Side-chain swaps in a nanobody against a GNAT family N-acetyltransferase

The target, a GNAT family N-acetyltransferase: MTEHESAQQEQGQQQGRGTVRLRRGAAEDAGAVTQVFLASRAAAMPYLPRVHSDEDTLAWITHVVLPDSTVWVAESEQGDVLGFASLEGTELDHLYLRPDVLRRGIGSRLLAQVREASPEELTLHVFQRNTAARAFYERHGFTAVDFNDGSRNEENEPDATYRWVAGG

The starting nanobody, numbered sequentially along its chain: EVQLVESGGGVVQPGGSLRLSCAASGSYVSLLSMFWYRQAAGIERELIATITSNGIAKYVDSVKGRFTISRDNSENTMYLQMNSLRAEDTGLYYCAAKPPYSSSRSDYWGQGTLVTVSS

This is the structural model for those sequences.
Amino acid sequence: MTEHESAQQEQGQQQGRGTVRLRRGAAEDAGAVTQVFLASRAAAMPYLPRVHSDEDTLAWITHVVLPDSTVWVAESEQGDVLGFASLEGTELDHLYLRPDVLRRGIGSRLLAQVREASPEELTLHVFQRNTAARAFYERHGFTAVDFNDGSRNEENEPDATYRWVAGG
Amino acid sequence: EVQLVESGGGVVQPGGSLRLSCAASGSYVSLLSMFWYRQAAGIERELIATITSNGIAKYVDSVKGRFTISRDNSENTMYLQMNSLRAEDTGLYYCAAKPPYSSSRSDYWGQGTLVTVSS
């Protein structure tokens, strides 16, 4: 399930922060990516049940996400991982930012990298109650194409499918 | 690479019990959320129970109190204990598994095991 910058972040994108570099994620990023994943979900979606331990989440990111997906990380000048996105085919599986770096345009930059790698279309899933994420994707040209009651996801939380198609 | 094999189906009288098993093989199968579905003749497959990798179980209303899902990660096996069986529980029971945190990857499915509750 993907996460993104809140709608309020648009006005803060140019504030005086150090240079953020985007690069491909590597195996060595597993710990930092896991911490971003967990922190972002806890802050943005506190209503979700905890379905995996931190240890199992790290194992999944280490052994499944990083090896089997195309991953980009956003990195500070100091080398800290601020956010990441993962793409599998045309599916944007994950897009997460540390909660303390919202309002900096980093999510939009990660999404742009994803679009370069999948230039014709993207599909993603987002929880219906994550209204900030939904607003972000709608501003970036995604349209909701399906809503469901969440019985198919492991959190049992209503989700939505969003799609973007180039050529608009 | 993930394979699921169900077993334990059979014929029982109303009020009887059966225990279904789903053996999983493949890389990192202990991280998968696992599911039981059933399909009665002429009806679409329905979800009946789920269990997360850390053992959190959920049920649809029609089976609550009668069915118990469990897993043994040391054996990579999920179980469905079915008690107080009714005629409407007749159907083909499928095991399914889903990658953590994502609905984008294809689910894995077993072949199904038949449960018949005859009056």

All structures and changes in binding described here were predicted by computer, not measured.

The first mutant changed the nanobody's arginine 105 to leucine, in CDR3, and came out level with the start in the prediction. A salt bridge to target Glu88 gave way to contact with target Arg152, suggesting that the charge pair was dispensable. The start remained the incumbent, the design to beat.

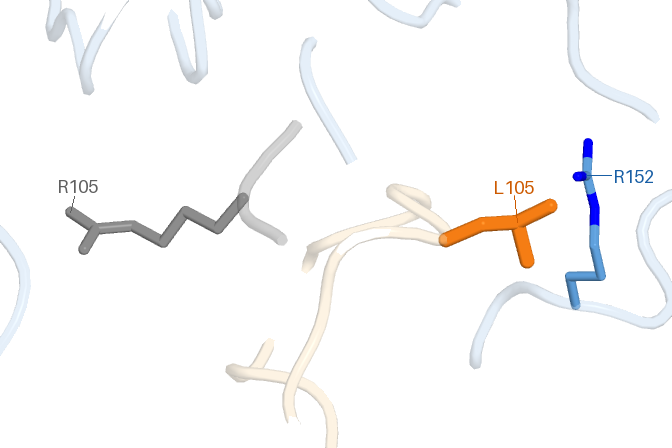
Arginine 105 to leucine beside target Arg152, with the old binder overlaid on the new pose, the old side chain gray, the new orange and the target blue. Each close-up shows one of several predicted models, with close polar atoms joined by dashes; the discussion ignores those that don't recur across predictions.

Changing asparagine 54 to alanine and isoleucine 56 to aspartate, both in CDR2, left the modelled interface about as good as before. Position 54 grazed target Val51 either way, and the aspartate only brushed target Arg50, where isoleucine had lacked a steady partner. Neither swap was kept.

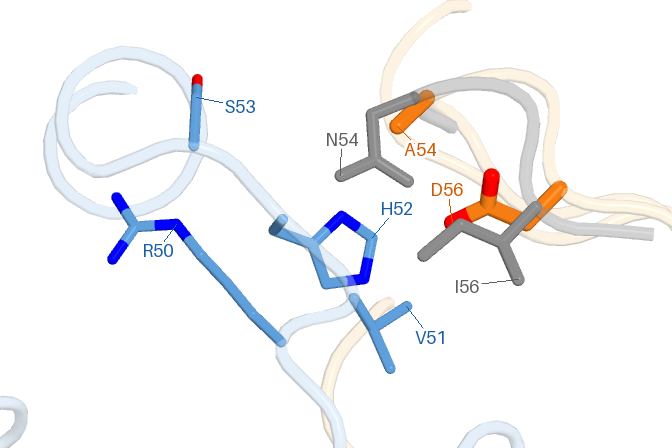
Asparagine 54 to alanine and isoleucine 56 to aspartate, near target Arg50 and Val51.

In CDR3, serine 103 to glutamate with serine 104 to threonine drew even in the prediction and was set aside. Hydrogen bonds to target His125 and Asp93 disappeared, but both new side chains lay against His125, and the threonine also met target Glu91, perhaps compensating.

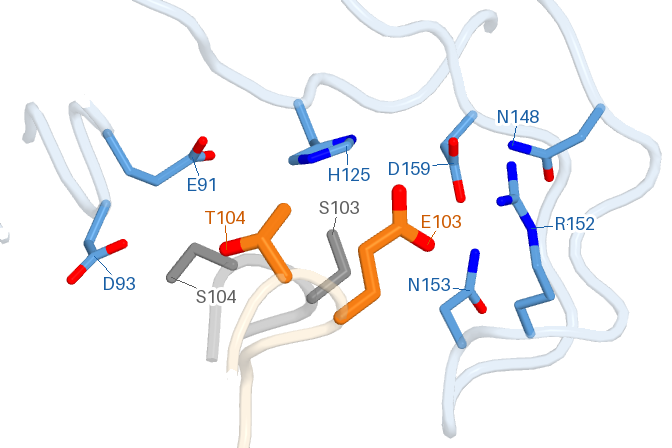
Serine 103 to glutamate and serine 104 to threonine, near target Glu91, Asp93 and His125.

Lysine 98 to arginine and arginine 105 to glycine, also in CDR3, produced a predicted tie, although the pose shifted. Arginine preserved the lysine's hydrogen bond to the backbone of target Arg152, while glycine gave up the salt bridge and found no lasting contact. The incumbent stood.

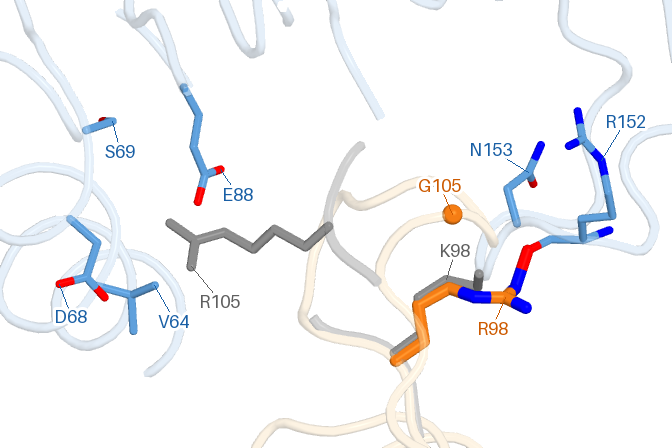
Lysine 98 to arginine and arginine 105 to glycine, with target Glu88, Arg152 and Asn153.

A mutant combining serine 53 to tryptophan in CDR2 with tyrosine 101 to glycine in CDR3 came out far behind in the prediction. The serine had hydrogen-bonded to target His52, and the tyrosine had nestled among target Phe37, Arg41, His52, Thr57 and Trp60. The mutant could not be placed reliably, so the lost ring and the added bulk both remained suspects.

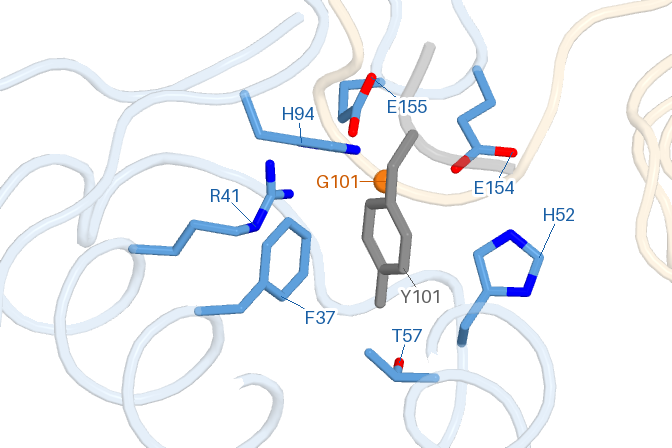
Tyrosine 101 to glycine, with target Phe37, Arg41, His52 and Thr57.

With tyrosine 101 to arginine and arginine 105 to glutamine, the modelled interface deteriorated sharply, and again no dependable pose emerged. Since position 105 had tolerated other swaps, the likelier cause was a flexible cation replacing the ring in a largely aromatic pocket that already held target Arg41.

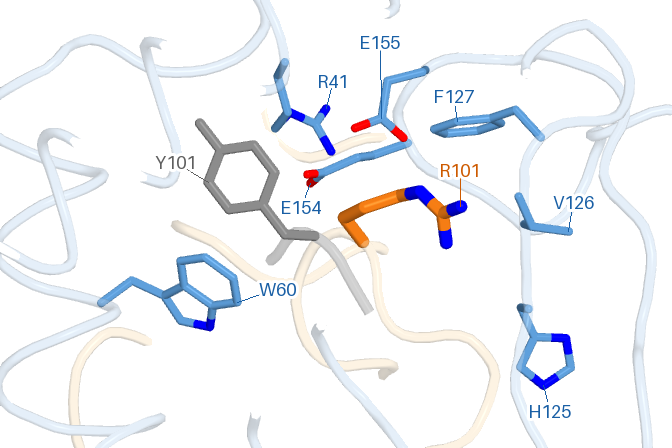
Tyrosine 101 to arginine, with target Arg41, Trp60 and Glu154.

Leucine 31 to aspartate in CDR1, paired with tyrosine 101 to isoleucine, also fell far behind in the prediction. The leucine had rested against target Asp56, Ala59 and Trp60. Aspartate might have repelled Asp56, and branched isoleucine might have filled the ring's pocket poorly, but the mutant's placement was too uncertain to tell.

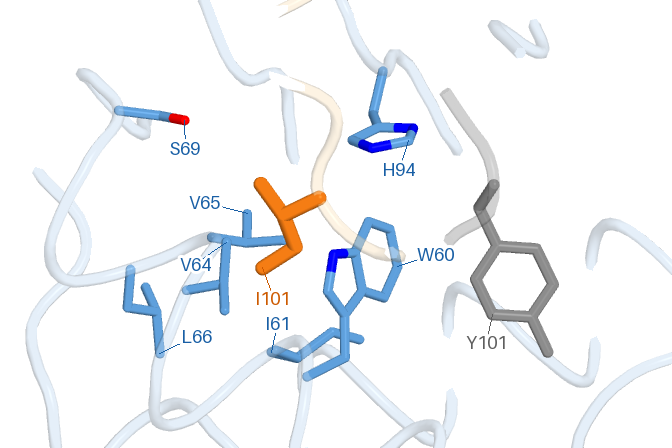
Tyrosine 101 to isoleucine, overlaid on the earlier pose, with target Trp60, Ile61 and Val64.

Two CDR1 swaps, tyrosine 28 to alanine and phenylalanine 35 to tyrosine, made little difference to the prediction. Alanine surrendered a hydrogen bond and ring contact with target His63, while position 35 traded a glancing contact with target Arg152 for one with Glu154. The start was still the incumbent.

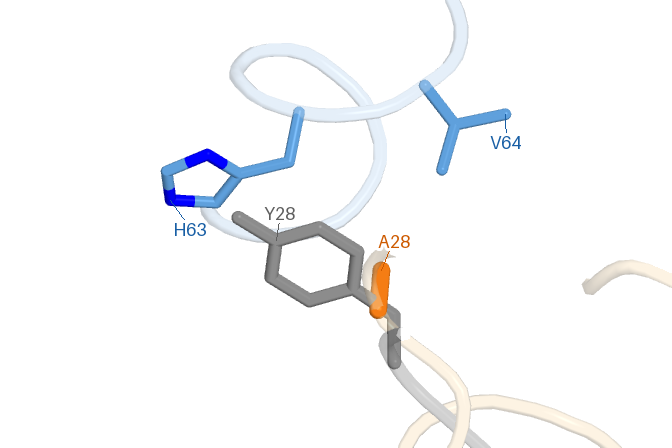
Tyrosine 28 to alanine, near target His63 and Val64.

Serine 33 to leucine, alone in CDR1, improved the modelled interface greatly. The serine's hydrogen bond to target Glu154 was replaced by packing against target Asn153 and Glu154, although binder Leu31 lost touch with target Trp60. Covering this polar loop with a larger nonpolar side chain was apparently worth more than a bond that water could also supply. This mutant became the incumbent.

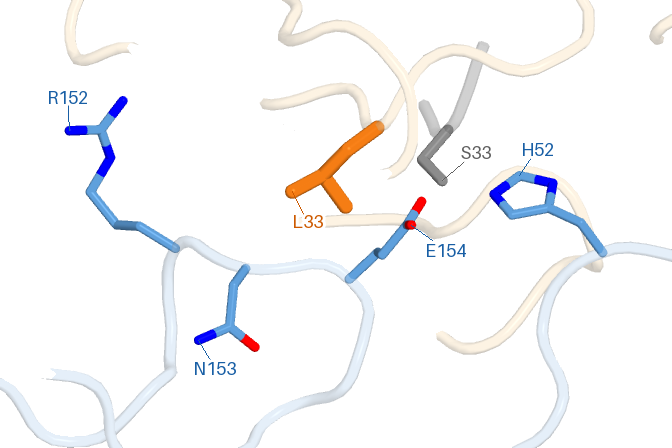
Serine 33 to leucine, beside target Asn153 and Glu154.

On that background, serine 103 to leucine with serine 104 to glycine came out ahead in the prediction. Binder Ser103 had touched target His125 and, in this incumbent, hydrogen-bonded to target Asp93. Leucine instead spread across target His125, Val126, Phe127, Asn153 and Asp159, while position 104 stayed marginal. The broader, partly hydrophobic contact plausibly explained the gain, but the swaps were not tested separately. Both were carried forward.

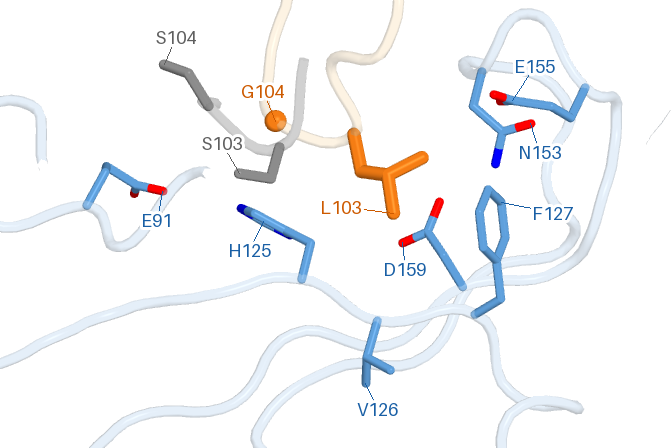
Serine 103 to leucine and serine 104 to glycine, near target His125, Val126 and Phe127.

Tyrosine 101 to phenylalanine matched the incumbent in the prediction without displacing it. The ring kept its pocket and the backbone kept its hydrogen bond to target Glu154. Only the bond to target Thr57 was lost, implying that the ring mattered more than its hydroxyl.

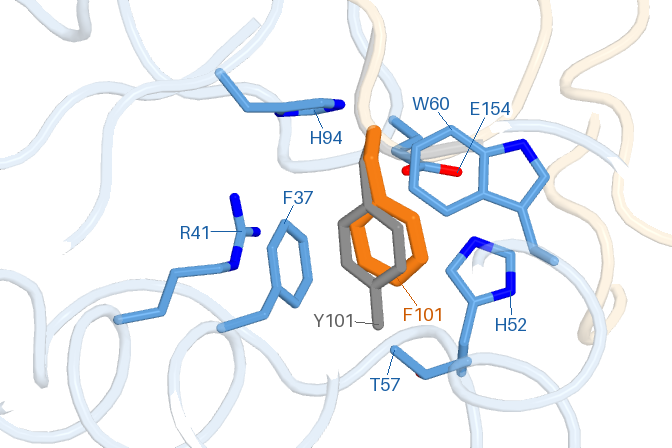
Tyrosine 101 to phenylalanine, among target Phe37, His52, Thr57 and Trp60.

When lysine 58 to arginine in CDR2 accompanied arginine 105 to glycine, the modelled interface improved, and both swaps entered the incumbent. Position 58 lay against target Asn156 before and after. Binder Arg105 by now had no stable partner, whereas glycine formed a backbone hydrogen bond to target His125. Glycine had brought no gain in its earlier pairing, however, and neither swap could be credited alone.

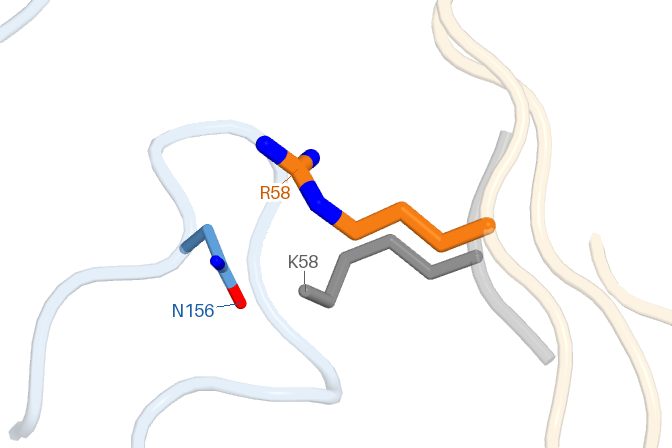
Lysine 58 to arginine, beside target Asn156.

Returning arginine 58 to lysine while changing tyrosine 101 to threonine put the mutant behind in the prediction. Lysine still met target Asn156. Threonine retained the backbone bond to target Glu154 but reached only Phe37 of the target's pocket. Binder Tyr28, Leu31 and Pro99 gained contact with target Trp60, while other contacts with target Val51, Arg152 and Glu154 lapsed. An underfilled pocket was a likely cost, though the reversal at 58 may have contributed.

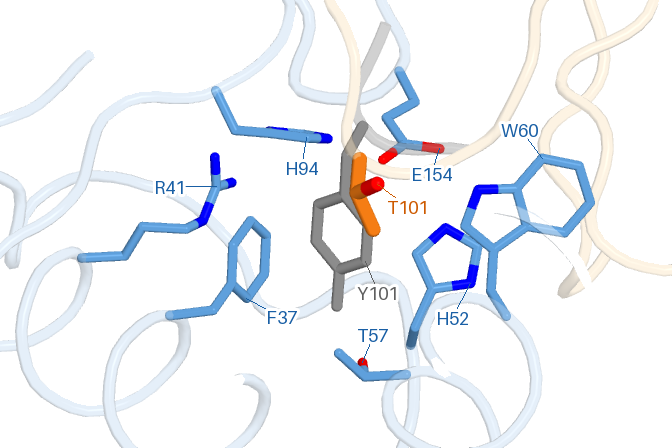
Tyrosine 101 to threonine, with target Phe37, Trp60 and Glu154.

Leucine 33 to arginine made the modelled interface deteriorate severely. Arginine still lay along the same loop and even added hydrogen bonds to the backbones of target Ser151, Arg152 and Asn153. Yet binder Phe35, Thr52 and Asn54 lost their respective contacts with target Arg152, Glu154 and Val51. The long, charged side chain may have been costly to bury and disruptive to its neighbours.

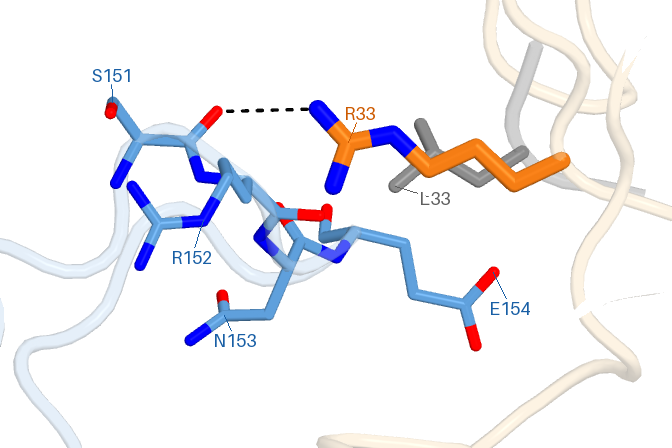
Leucine 33 to arginine, along target Ser151 to Glu154.

Phenylalanine 35 to isoleucine with glycine 104 to alanine finished about even in the prediction and was not adopted. Isoleucine only skimmed target Arg152, on which the ring had rested, and alanine scarcely reached target Glu91 and His125. Binder Tyr37 lost its hydrogen bond to target Arg152, and binder Tyr28 its contact with target Ala59. A new bond from binder Asn54 to the backbone of target Arg50 possibly offset these losses.

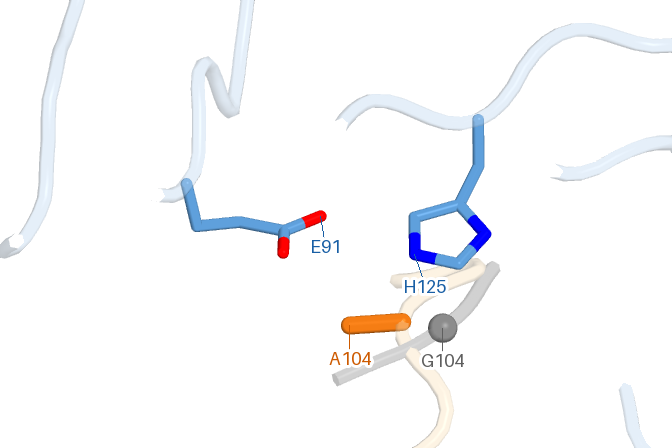
Glycine 104 to alanine, near target Glu91 and His125.

Tyrosine 101 to phenylalanine together with glycine 105 to asparagine left the prediction essentially unchanged, and the incumbent stayed. The ring again held its pocket without the bond to target Thr57. Position 105 lost its backbone bond to target His125, suggesting that this bond was not essential either.

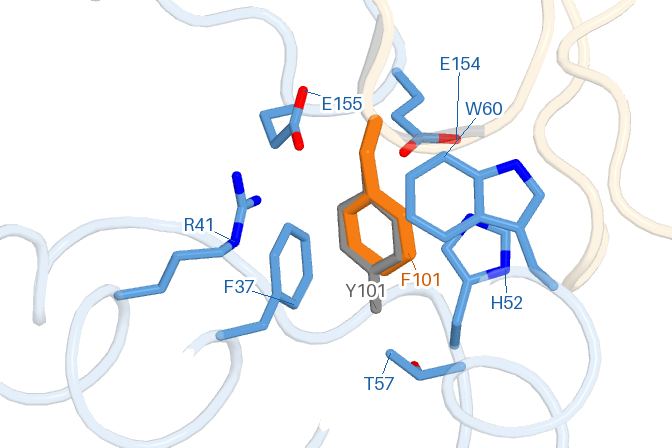
Tyrosine 101 to phenylalanine, with target Phe37, Arg41, Thr57 and Trp60.

The best design overall carried Leu33, Arg58, Leu103, Gly104 and Gly105, and came out far ahead of the start, with a confidently predicted interface.

Its sequence: EVQLVESGGGVVQPGGSLRLSCAASGSYVSLLLMFWYRQAAGIERELIATITSNGIARYVDSVKGRFTISRDNSENTMYLQMNSLRAEDTGLYYCAAKPPYSLGGSDYWGQGTLVTVSS

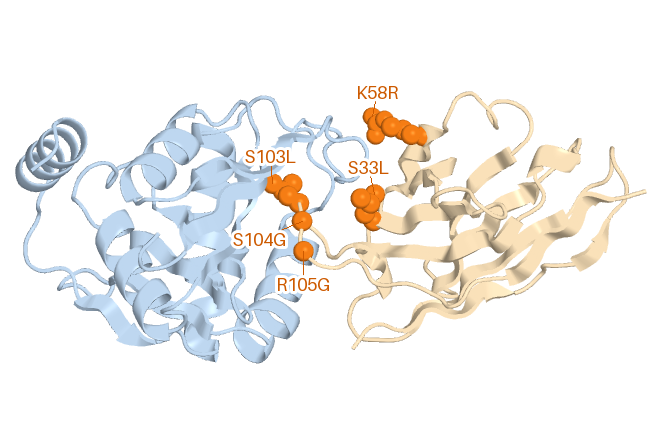
The final complex, with the target pale blue, the binder pale orange and side chains that differ from the start as orange spheres.

Against this target, the predictions favored an aromatic ring at binder position 101, tyrosine or phenylalanine, in the pocket lined by target Phe37, Arg41, His52, Thr57 and Trp60. They favored leucine at binder position 33, against target Asn153 and Glu154, over either serine or arginine. Two further gains came as pairs: binder Leu103 on the target's His125 to Phe127 strand with Gly104 beside it, and binder Arg58 against target Asn156 together with Gly105.

The changes to avoid were arginine at 33 and loss of the ring at 101, since every mutant lacking that ring fell behind, although each carried a second swap. Several hydrogen bonds and a salt bridge appeared expendable. On the whole, the predictions favored well-fitted nonpolar and aromatic side chains over additional polar bonds.